Scientist: The target is an HtaA domain-containing protein from Citricoccus, possibly a single domain of it: MTTTQIGLLWGVHARFRGYLERLEDGRIEVSDGALIDPDQRIFFPAMAEEPGCFAGAVHFTGHHGMLALTLARPQLMDGLLTVEDPFPDSVPGARLDVVVVRETDGTTTLTEAGADLFLGTYAPGMSFDPVTVTCGGNG

The starting design is a 64-residue minibinder: PPLSPAQIRALRRITREYRSLERGLYDRLRNPDLSPLRRRRIYRQIDQLTETFYAAVQEELEKN

The two are predicted to dock like this:
């Protein structure tokens, strides 16, 4: 049985996913309703009462825990993709800008704050994977 | 007790991974326009990275 559900489909960054997939201890895991498709892209289901808000989280880990990154409950609004601010000094409800999204084709570029999430591995302004709002759960 | 060849290889790999990640964080600190908040967050990331590195090394050493 398949269920049609609107959501955000985002691979985050193909180079980063590929890097983790080649690590002996690399892991890409999801929670809170997010799904991983066969191409390792992440589907974040839409929240029923909140346009542009998505449920779920993706967790990237590797290097014996030295690399650990969570992207949770993305929001896509006005050409910007944000997540819950994961830093310990954030206040409840704080958002962190991850990528700017070009509305015409869904292409993305990393923000200054987003670069902080990736531990300085990627420069601000770097292209990340495109985002798509799509139906999940069926082929 | 002496380290096994496998432990030595693992420790070298863990150390290379640490140095690579640490370099990325210190490279971010070179930005002259970095706000005090973002600078503080990067330093906390370096501290967390270092703690995790030592924990990983200790865990590997305990595989006698």

Where does it sit?

Colleague: Its two helices lie across a site made mostly of loops. The target offers His63, His64, Gly65 and Met66 at one end, hydrophobic Phe87 and Leu119, and acidic Asp85, Asp89, Glu112 and Asp116. All structures and outcomes here come from computation, with no binding measured. Each candidate is compared with the parent, the best design so far.

Scientist: What about arginine in place of the binder's Ala10, with isoleucine in place of both Tyr54 and Leu61? None steadily touches the target.

Colleague: Predicted binding is essentially unchanged. The new side chains also stay off the target, though the binder's Glu17 loses its hydrogen bond to the target's His64.

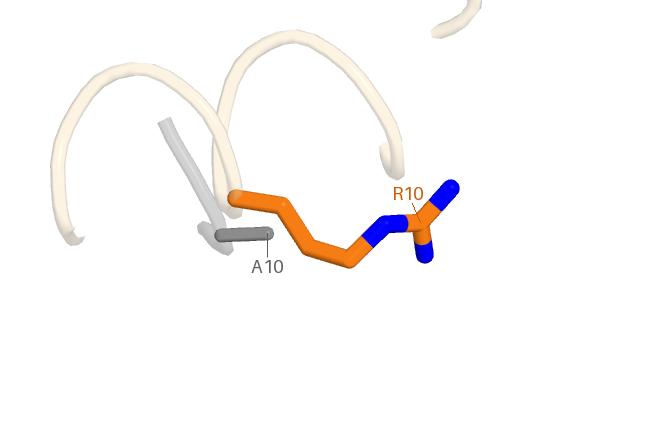
Arginine in place of Ala10, with no target residue near enough to draw; close-ups show old side chains gray, new ones orange and target residues blue. Throughout, dashed lines are the polar contacts of just the one model drawn; a bond that most other predictions lack is treated as absent in the text.

Scientist: Take lysine in place of Glu17, methionine in place of Arg41 and isoleucine in place of Leu49. On the target, Glu17 hydrogen-bonds to His63 and His64, Arg41 pairs with Asp85 and Asp89, and Leu49 touches Met66.

Colleague: It comes out far behind in the prediction, with no reliable placement. Lost polar partnerships may be responsible, but the swaps can't be separated.

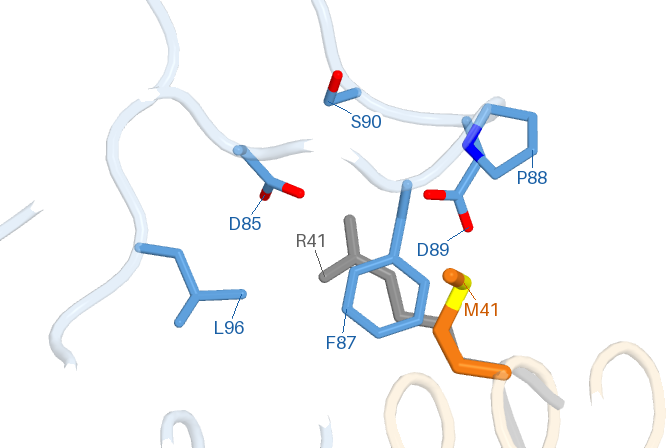
Methionine in place of Arg41, overlaid on the parent's pose, near the target's Asp85, Phe87 and Asp89.

Scientist: And isoleucine in place of Leu25, with tyrosine in place of Gln45? Both touch the target's Leu119; Gln45 also meets Phe87 and hydrogen-bonds to Asp116's backbone.

Colleague: Predicted binding is weaker. The packing persists, but the backbone hydrogen bond disappears, suggesting that glutamine's amide offers something a ring doesn't.

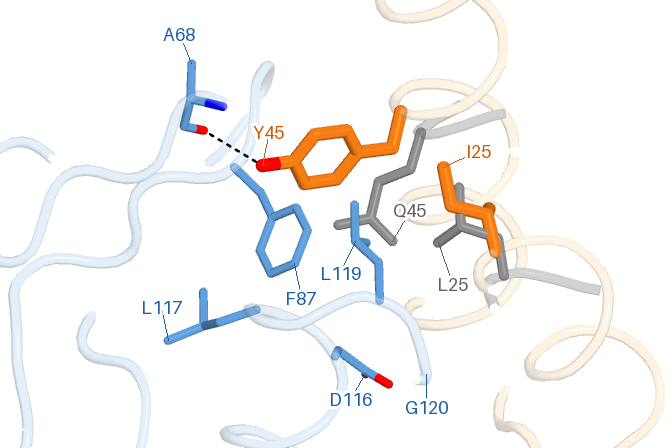
Tyrosine in place of Gln45 and isoleucine in place of Leu25, near the target's Phe87, Asp116 and Leu119.

Scientist: What of aspartate in place of Thr52, which rests against the target's Gly65 and Met66?

Colleague: That is predicted to bind much more weakly. Asp52 touches only Met66. A carboxylate is probably costly to shield from water where threonine offered a methyl group.

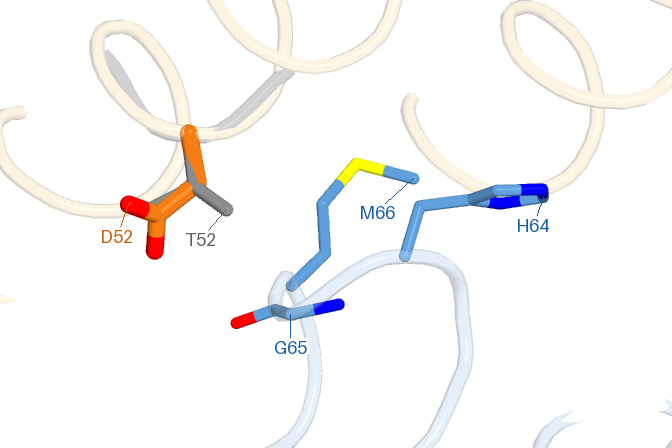
Aspartate in place of Thr52, beside the target's His64, Gly65 and Met66.

Scientist: How about glutamine in place of Arg28? The arginine forms salt bridges with the target's Glu112 and Asp116, hydrogen-bonds to Glu112's backbone and touches Gly120 and Pro124.

Colleague: The candidate falls far behind in the prediction and has no trustworthy pose. This particular parent may depend on those contacts, which a shorter, neutral side chain can't fully reproduce.

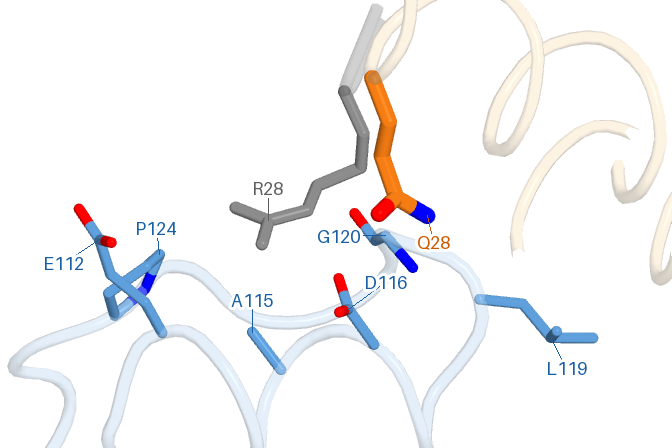
Glutamine in place of Arg28, near the target's Glu112, Asp116 and Gly120.

Scientist: Consider asparagine in place of Leu25 and tyrosine in place of Arg41, the partners of the target's Leu119 and of Asp85 and Asp89, respectively.

Colleague: Predicted binding is far weaker. Asn25 only grazes Leu119. Tyr41 meets the target's Phe87, Leu96 and Asp116 but cannot form salt bridges. The binder's Arg44 picks up Asp89, apparently without making up for these losses.

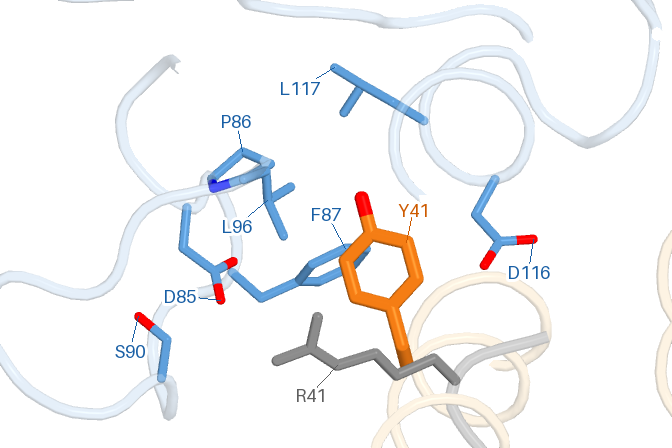
Tyrosine in place of Arg41, near the target's Asp85, Phe87, Leu96 and Asp116.

Scientist: What happens with valine in place of Arg38, which pairs with the target's Glu112 and Asp116 and hydrogen-bonds to Glu112's backbone?

Colleague: It lands far behind in the prediction, without a dependable pose. This swap is made alone, so arginine's reach and charge probably anchor the binder to that acidic helical patch.

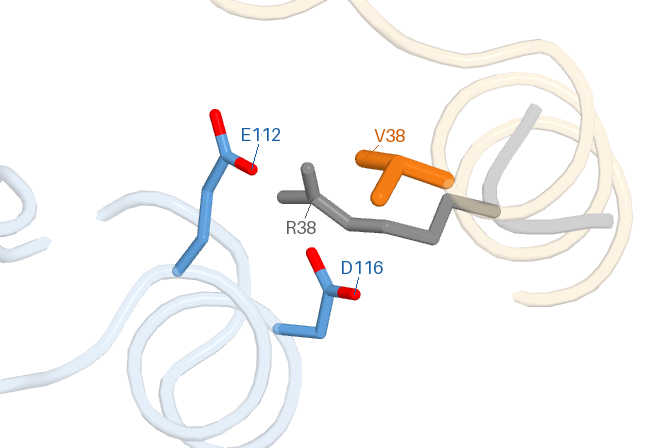
Valine in place of Arg38, facing the target's Glu112 and Asp116.

Scientist: And asparagine in place of the binder's Gly24, which just brushes the target's Leu119 and Gly120?

Colleague: This is predicted to bind more tightly and becomes the parent. Asn24 settles against Gly120, plausibly filling space that glycine left empty. Elsewhere the binder's Arg44 gains the target's Pro88, while Leu21 loses His63 and Glu17 loses its bond to His64.

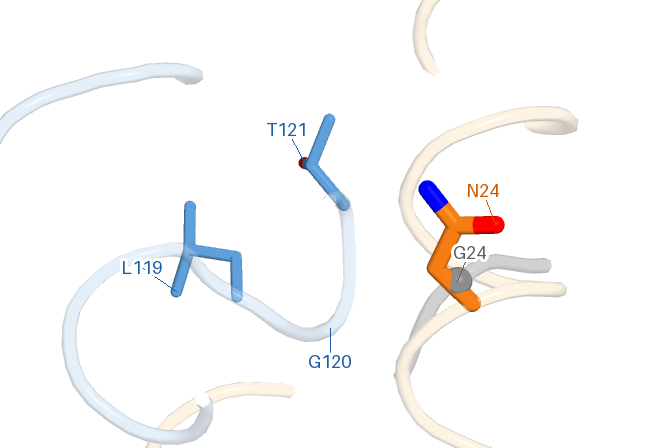
Asparagine in place of Gly24, beside the target's Leu119, Gly120 and Thr121.

Scientist: Now isoleucine in place of Leu21 and glycine in place of Arg44. They touch the target's Met66 and Pro88, respectively.

Colleague: The pair comes out ahead in the prediction, and both are carried forward. Gly44 has no lasting contact, while Ile21 reaches both Met66 and Leu119. Bridging those hydrophobic residues may help, though neither swap is tested alone.

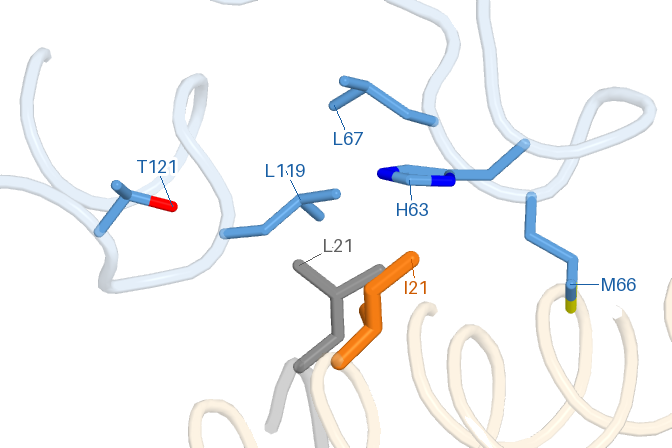
Isoleucine in place of Leu21, near the target's His63, Met66 and Leu119.

Scientist: What about asparagine in place of Tyr18, leucine in place of Ile21 and glutamate in place of Arg40? Tyr18 and Ile21 touch the target's Met66, Ile21 also Leu119, and Arg40 nothing steadily.

Colleague: Predicted binding is much weaker. Leu21 trades Leu119 for His63, Asn18 still meets Met66, and Glu40 stays clear. Poorer hydrophobic cover could explain it, as could extra negative charge near an acidic target.

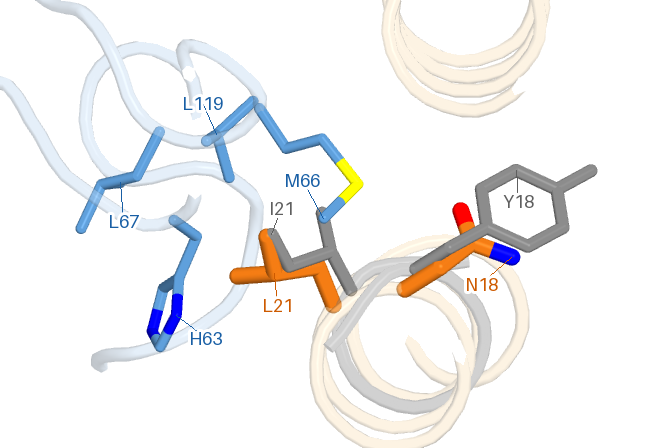
Leucine in place of Ile21 and asparagine in place of Tyr18, near the target's His63, Met66 and Leu119.

Scientist: Take glutamate in place of both Ala10 and Tyr54, with valine in place of Arg28. Only Arg28 holds the target, now through Asp116 and Gly120.

Colleague: Predicted binding is stronger, making this the parent. Val28 scarcely touches either residue and Glu54 makes no steady contact, but Glu10 hydrogen-bonds to the target's His64. The binder's Arg13 also pairs with the target's Glu24, and Ile42 meets Asp116. These gains may offset losing Arg28, which had already let go of Glu112, unlike when glutamine replaced it. No single swap can take the credit.

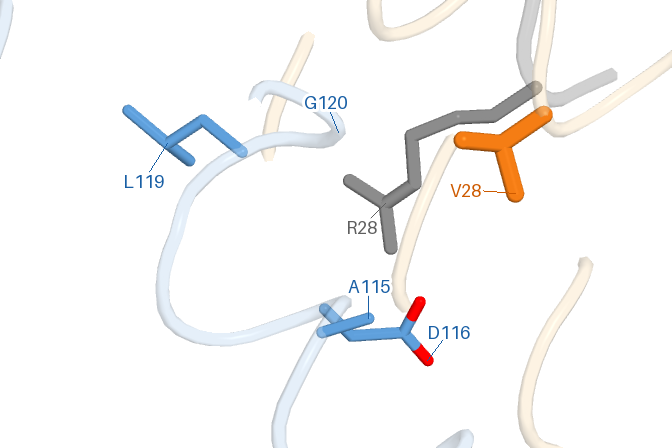
Valine in place of Arg28, near the target's Asp116, Leu119 and Gly120.

Scientist: How about leucine in place of Ile14, which touches the target's His64, and lysine in place of Arg41, which engages Asp85, Phe87 and Asp89?

Colleague: In the prediction it trails far behind. Leu14 keeps His64, though the binder's Ala56 loses it. Lys41 keeps Asp85 and Phe87 but drops Asp89. Arginine's broad guanidinium may be needed to span both acids, although leucine could share the blame.

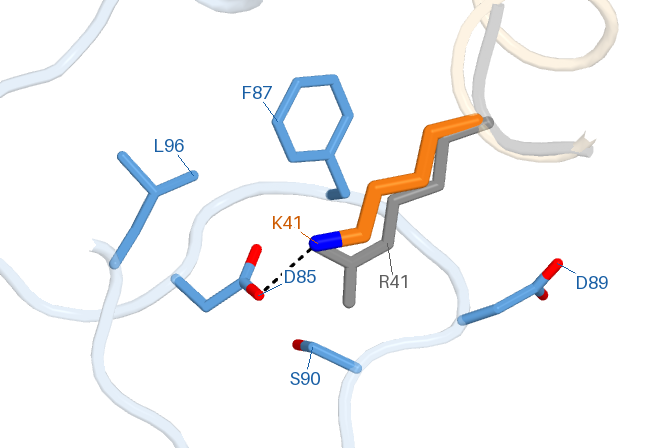
Lysine in place of Arg41, near the target's Asp85, Phe87 and Asp89.

Scientist: And isoleucine in place of Glu17, tyrosine in place of Arg38 and valine in place of Leu49? Their target partners are His63 and His64, Glu112 and Asp116, and Met66, respectively.

Colleague: Far weaker binding is predicted, and the pose is uncertain. Losing Arg38 might be enough, given the earlier valine there, and isoleucine can't supply Glu17's hydrogen bonds.

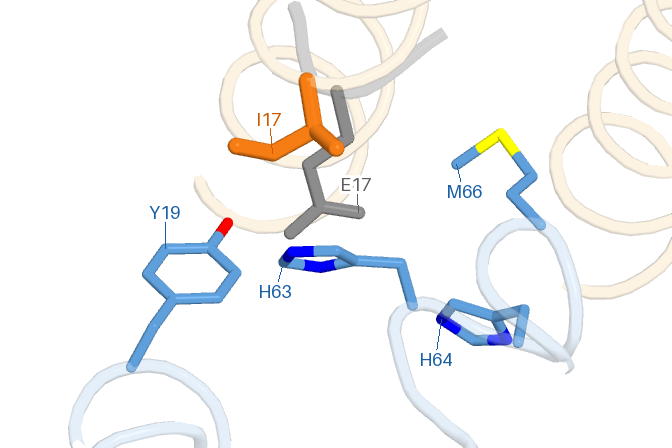
Isoleucine in place of Glu17, near the target's His63, His64 and Met66.

Scientist: What of arginine in place of Tyr18, which lies on the target's Met66, and lysine in place of Arg40, which skims Asp89?

Colleague: The prediction is about level, so the parent stays. Both contacts persist. Arginine's long aliphatic stem can presumably stand in for the ring.

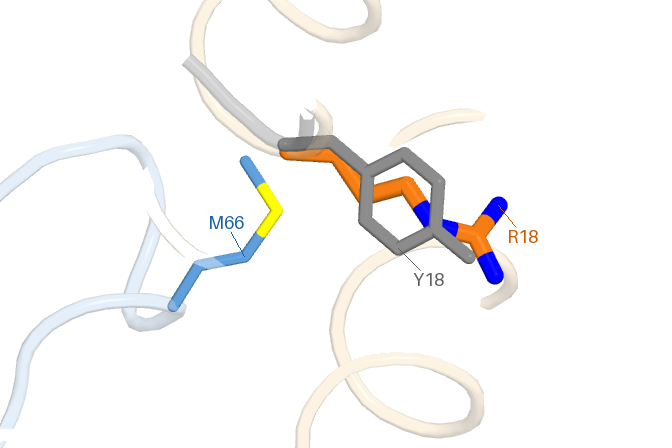
Arginine in place of Tyr18, beside the target's Met66.

Scientist: Consider glycine in place of Asp33, in the binder's loop, and isoleucine in place of Leu61. Neither has a steady target partner.

Colleague: Predicted binding holds about even. The replacements stay out of the interface too, which probably explains the tolerance.

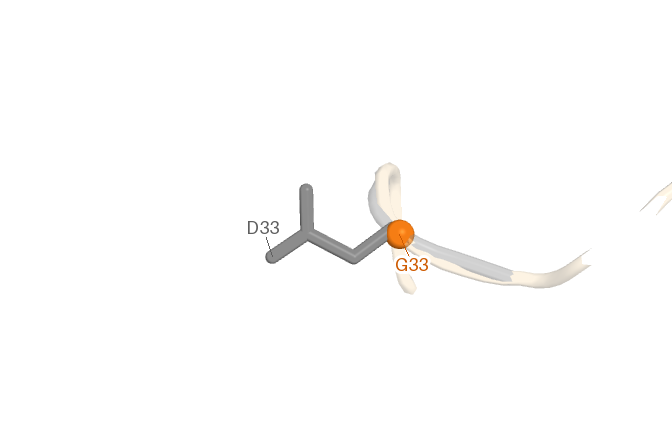
Glycine in place of Asp33, with no target residue close enough to draw.

Scientist: What about asparagine in place of Arg13, histidine in place of Ile14 and methionine in place of Tyr18? They contact the target's Glu24, His64 and Met66, respectively.

Colleague: This one comes out behind in the prediction. His14 touches His64 and Met66, and Met18 keeps Met66. But the Glu24 salt bridge goes, and the binder's Glu10 and Glu17 both lose their hydrogen bonds to His64. Disturbing that network is a plausible cause.

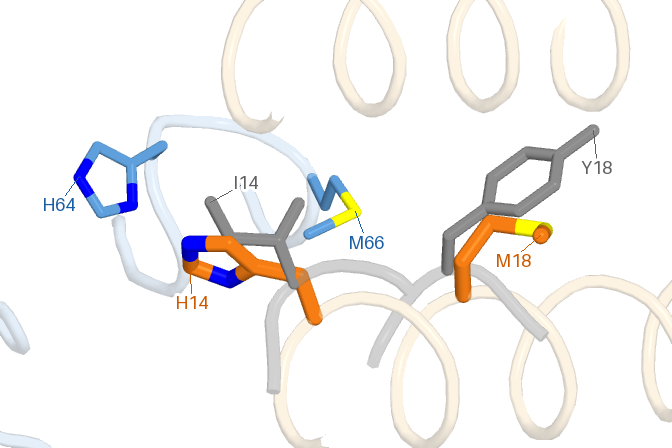
Histidine in place of Ile14 and methionine in place of Tyr18, beside the target's His64 and Met66.

Scientist: And arginine in place of Tyr18, on the target's Met66, with alanine in place of Arg23, which has no regular contact?

Colleague: It roughly ties with the parent in the prediction. Arg18 keeps Met66, and Ala23 stays off the target. The binder's Arg13 loses the target's Glu24, so that bridge seems dispensable.

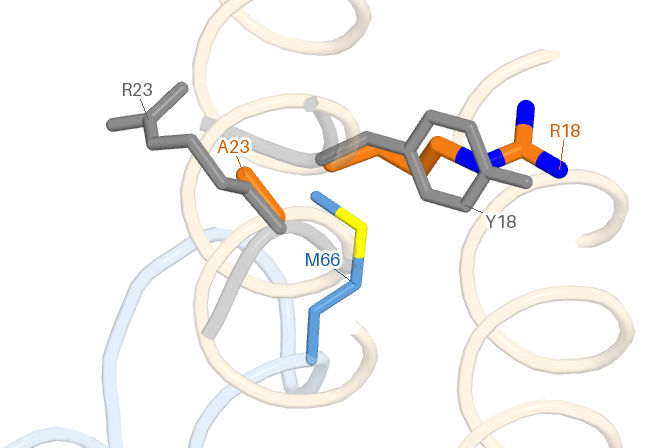
Arginine in place of Tyr18 and alanine in place of Arg23, with the target's Met66.

Scientist: How about tyrosine in place of Asn24, which sits against the target's Gly120, and lysine in place of Arg38, which pairs with Glu112 and Asp116?

Colleague: It is predicted to bind far more weakly, with no convincing pose. The ring may crowd Gly120, or lysine may lack arginine's reach and hydrogen-bonding capacity.

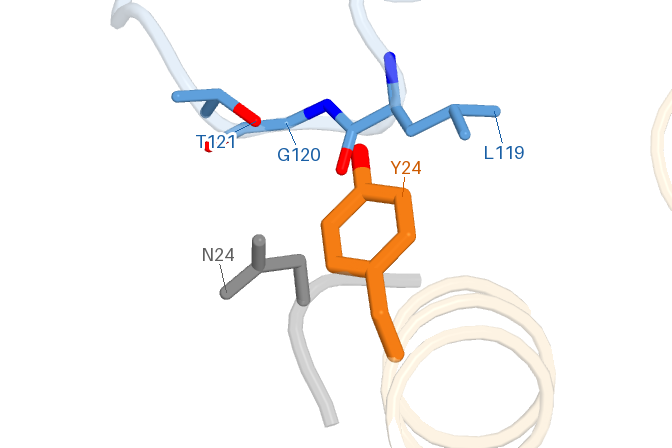
Tyrosine in place of Asn24, beside the target's Leu119, Gly120 and Thr121.

Scientist: Take arginine in place of Glu17, glutamine in place of Arg41 and methionine in place of Gln45. Those residues hold the target's His63 and His64, its Asp85 and Asp89, and Asp116's backbone, respectively.

Colleague: That drops far behind in the prediction and can't be placed reliably. Reversing one charge, removing another and losing an amide probably disrupts the interface along its length.

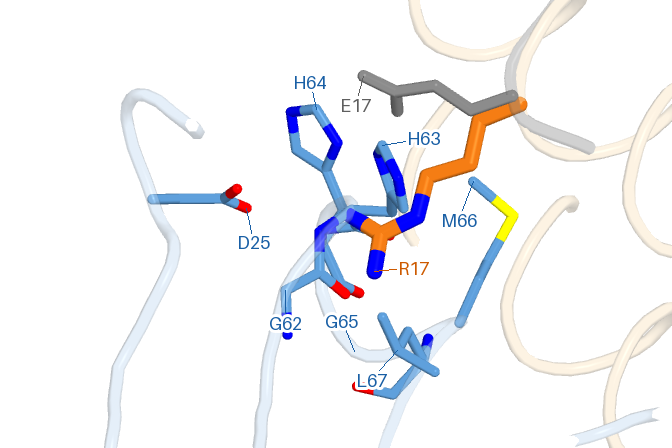
Arginine in place of Glu17, overlaid on the parent's pose, near the target's His63, His64 and Met66.

Scientist: Which design is best overall?

Colleague: The one carrying Glu10, Ile21, Asn24, Val28, Gly44 and Glu54. Its modelled interface is confident, and predicted binding is far stronger than at the start. Its sequence is: PPLSPAQIRELRRITREYRSIERNLYDVLRNPDLSPLRRRRIYGQIDQLTETFEAAVQEELEKN

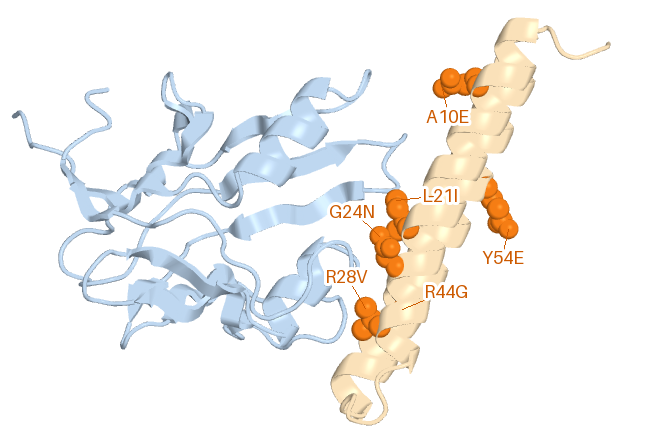
The final complex, with the target pale blue, the binder pale orange and side chains that differ from the start as orange spheres.

Scientist: So what does this target want from a binder?

Colleague: The predictions favor arginine at binder position 38, facing the target's Glu112 and Asp116, and at 41, facing Asp85 and Asp89. They favor glutamates at 10 and 17 for the target's histidines, and Gln45 for Asp116's backbone. The binder's Ile21, Leu25, Leu49 and Phe53 give hydrophobic cover to Met66 and Leu119, while modest Asn24 and Thr52 fit against the target's glycines. Position 18 accepts tyrosine or arginine.

The clearest things to avoid are aspartate at 52 and losing Arg38. Replacing Glu17 or Arg41, using lysine for either anchoring arginine, or putting a bulky ring at 24 also looks unfavorable, though that evidence comes only from combined swaps.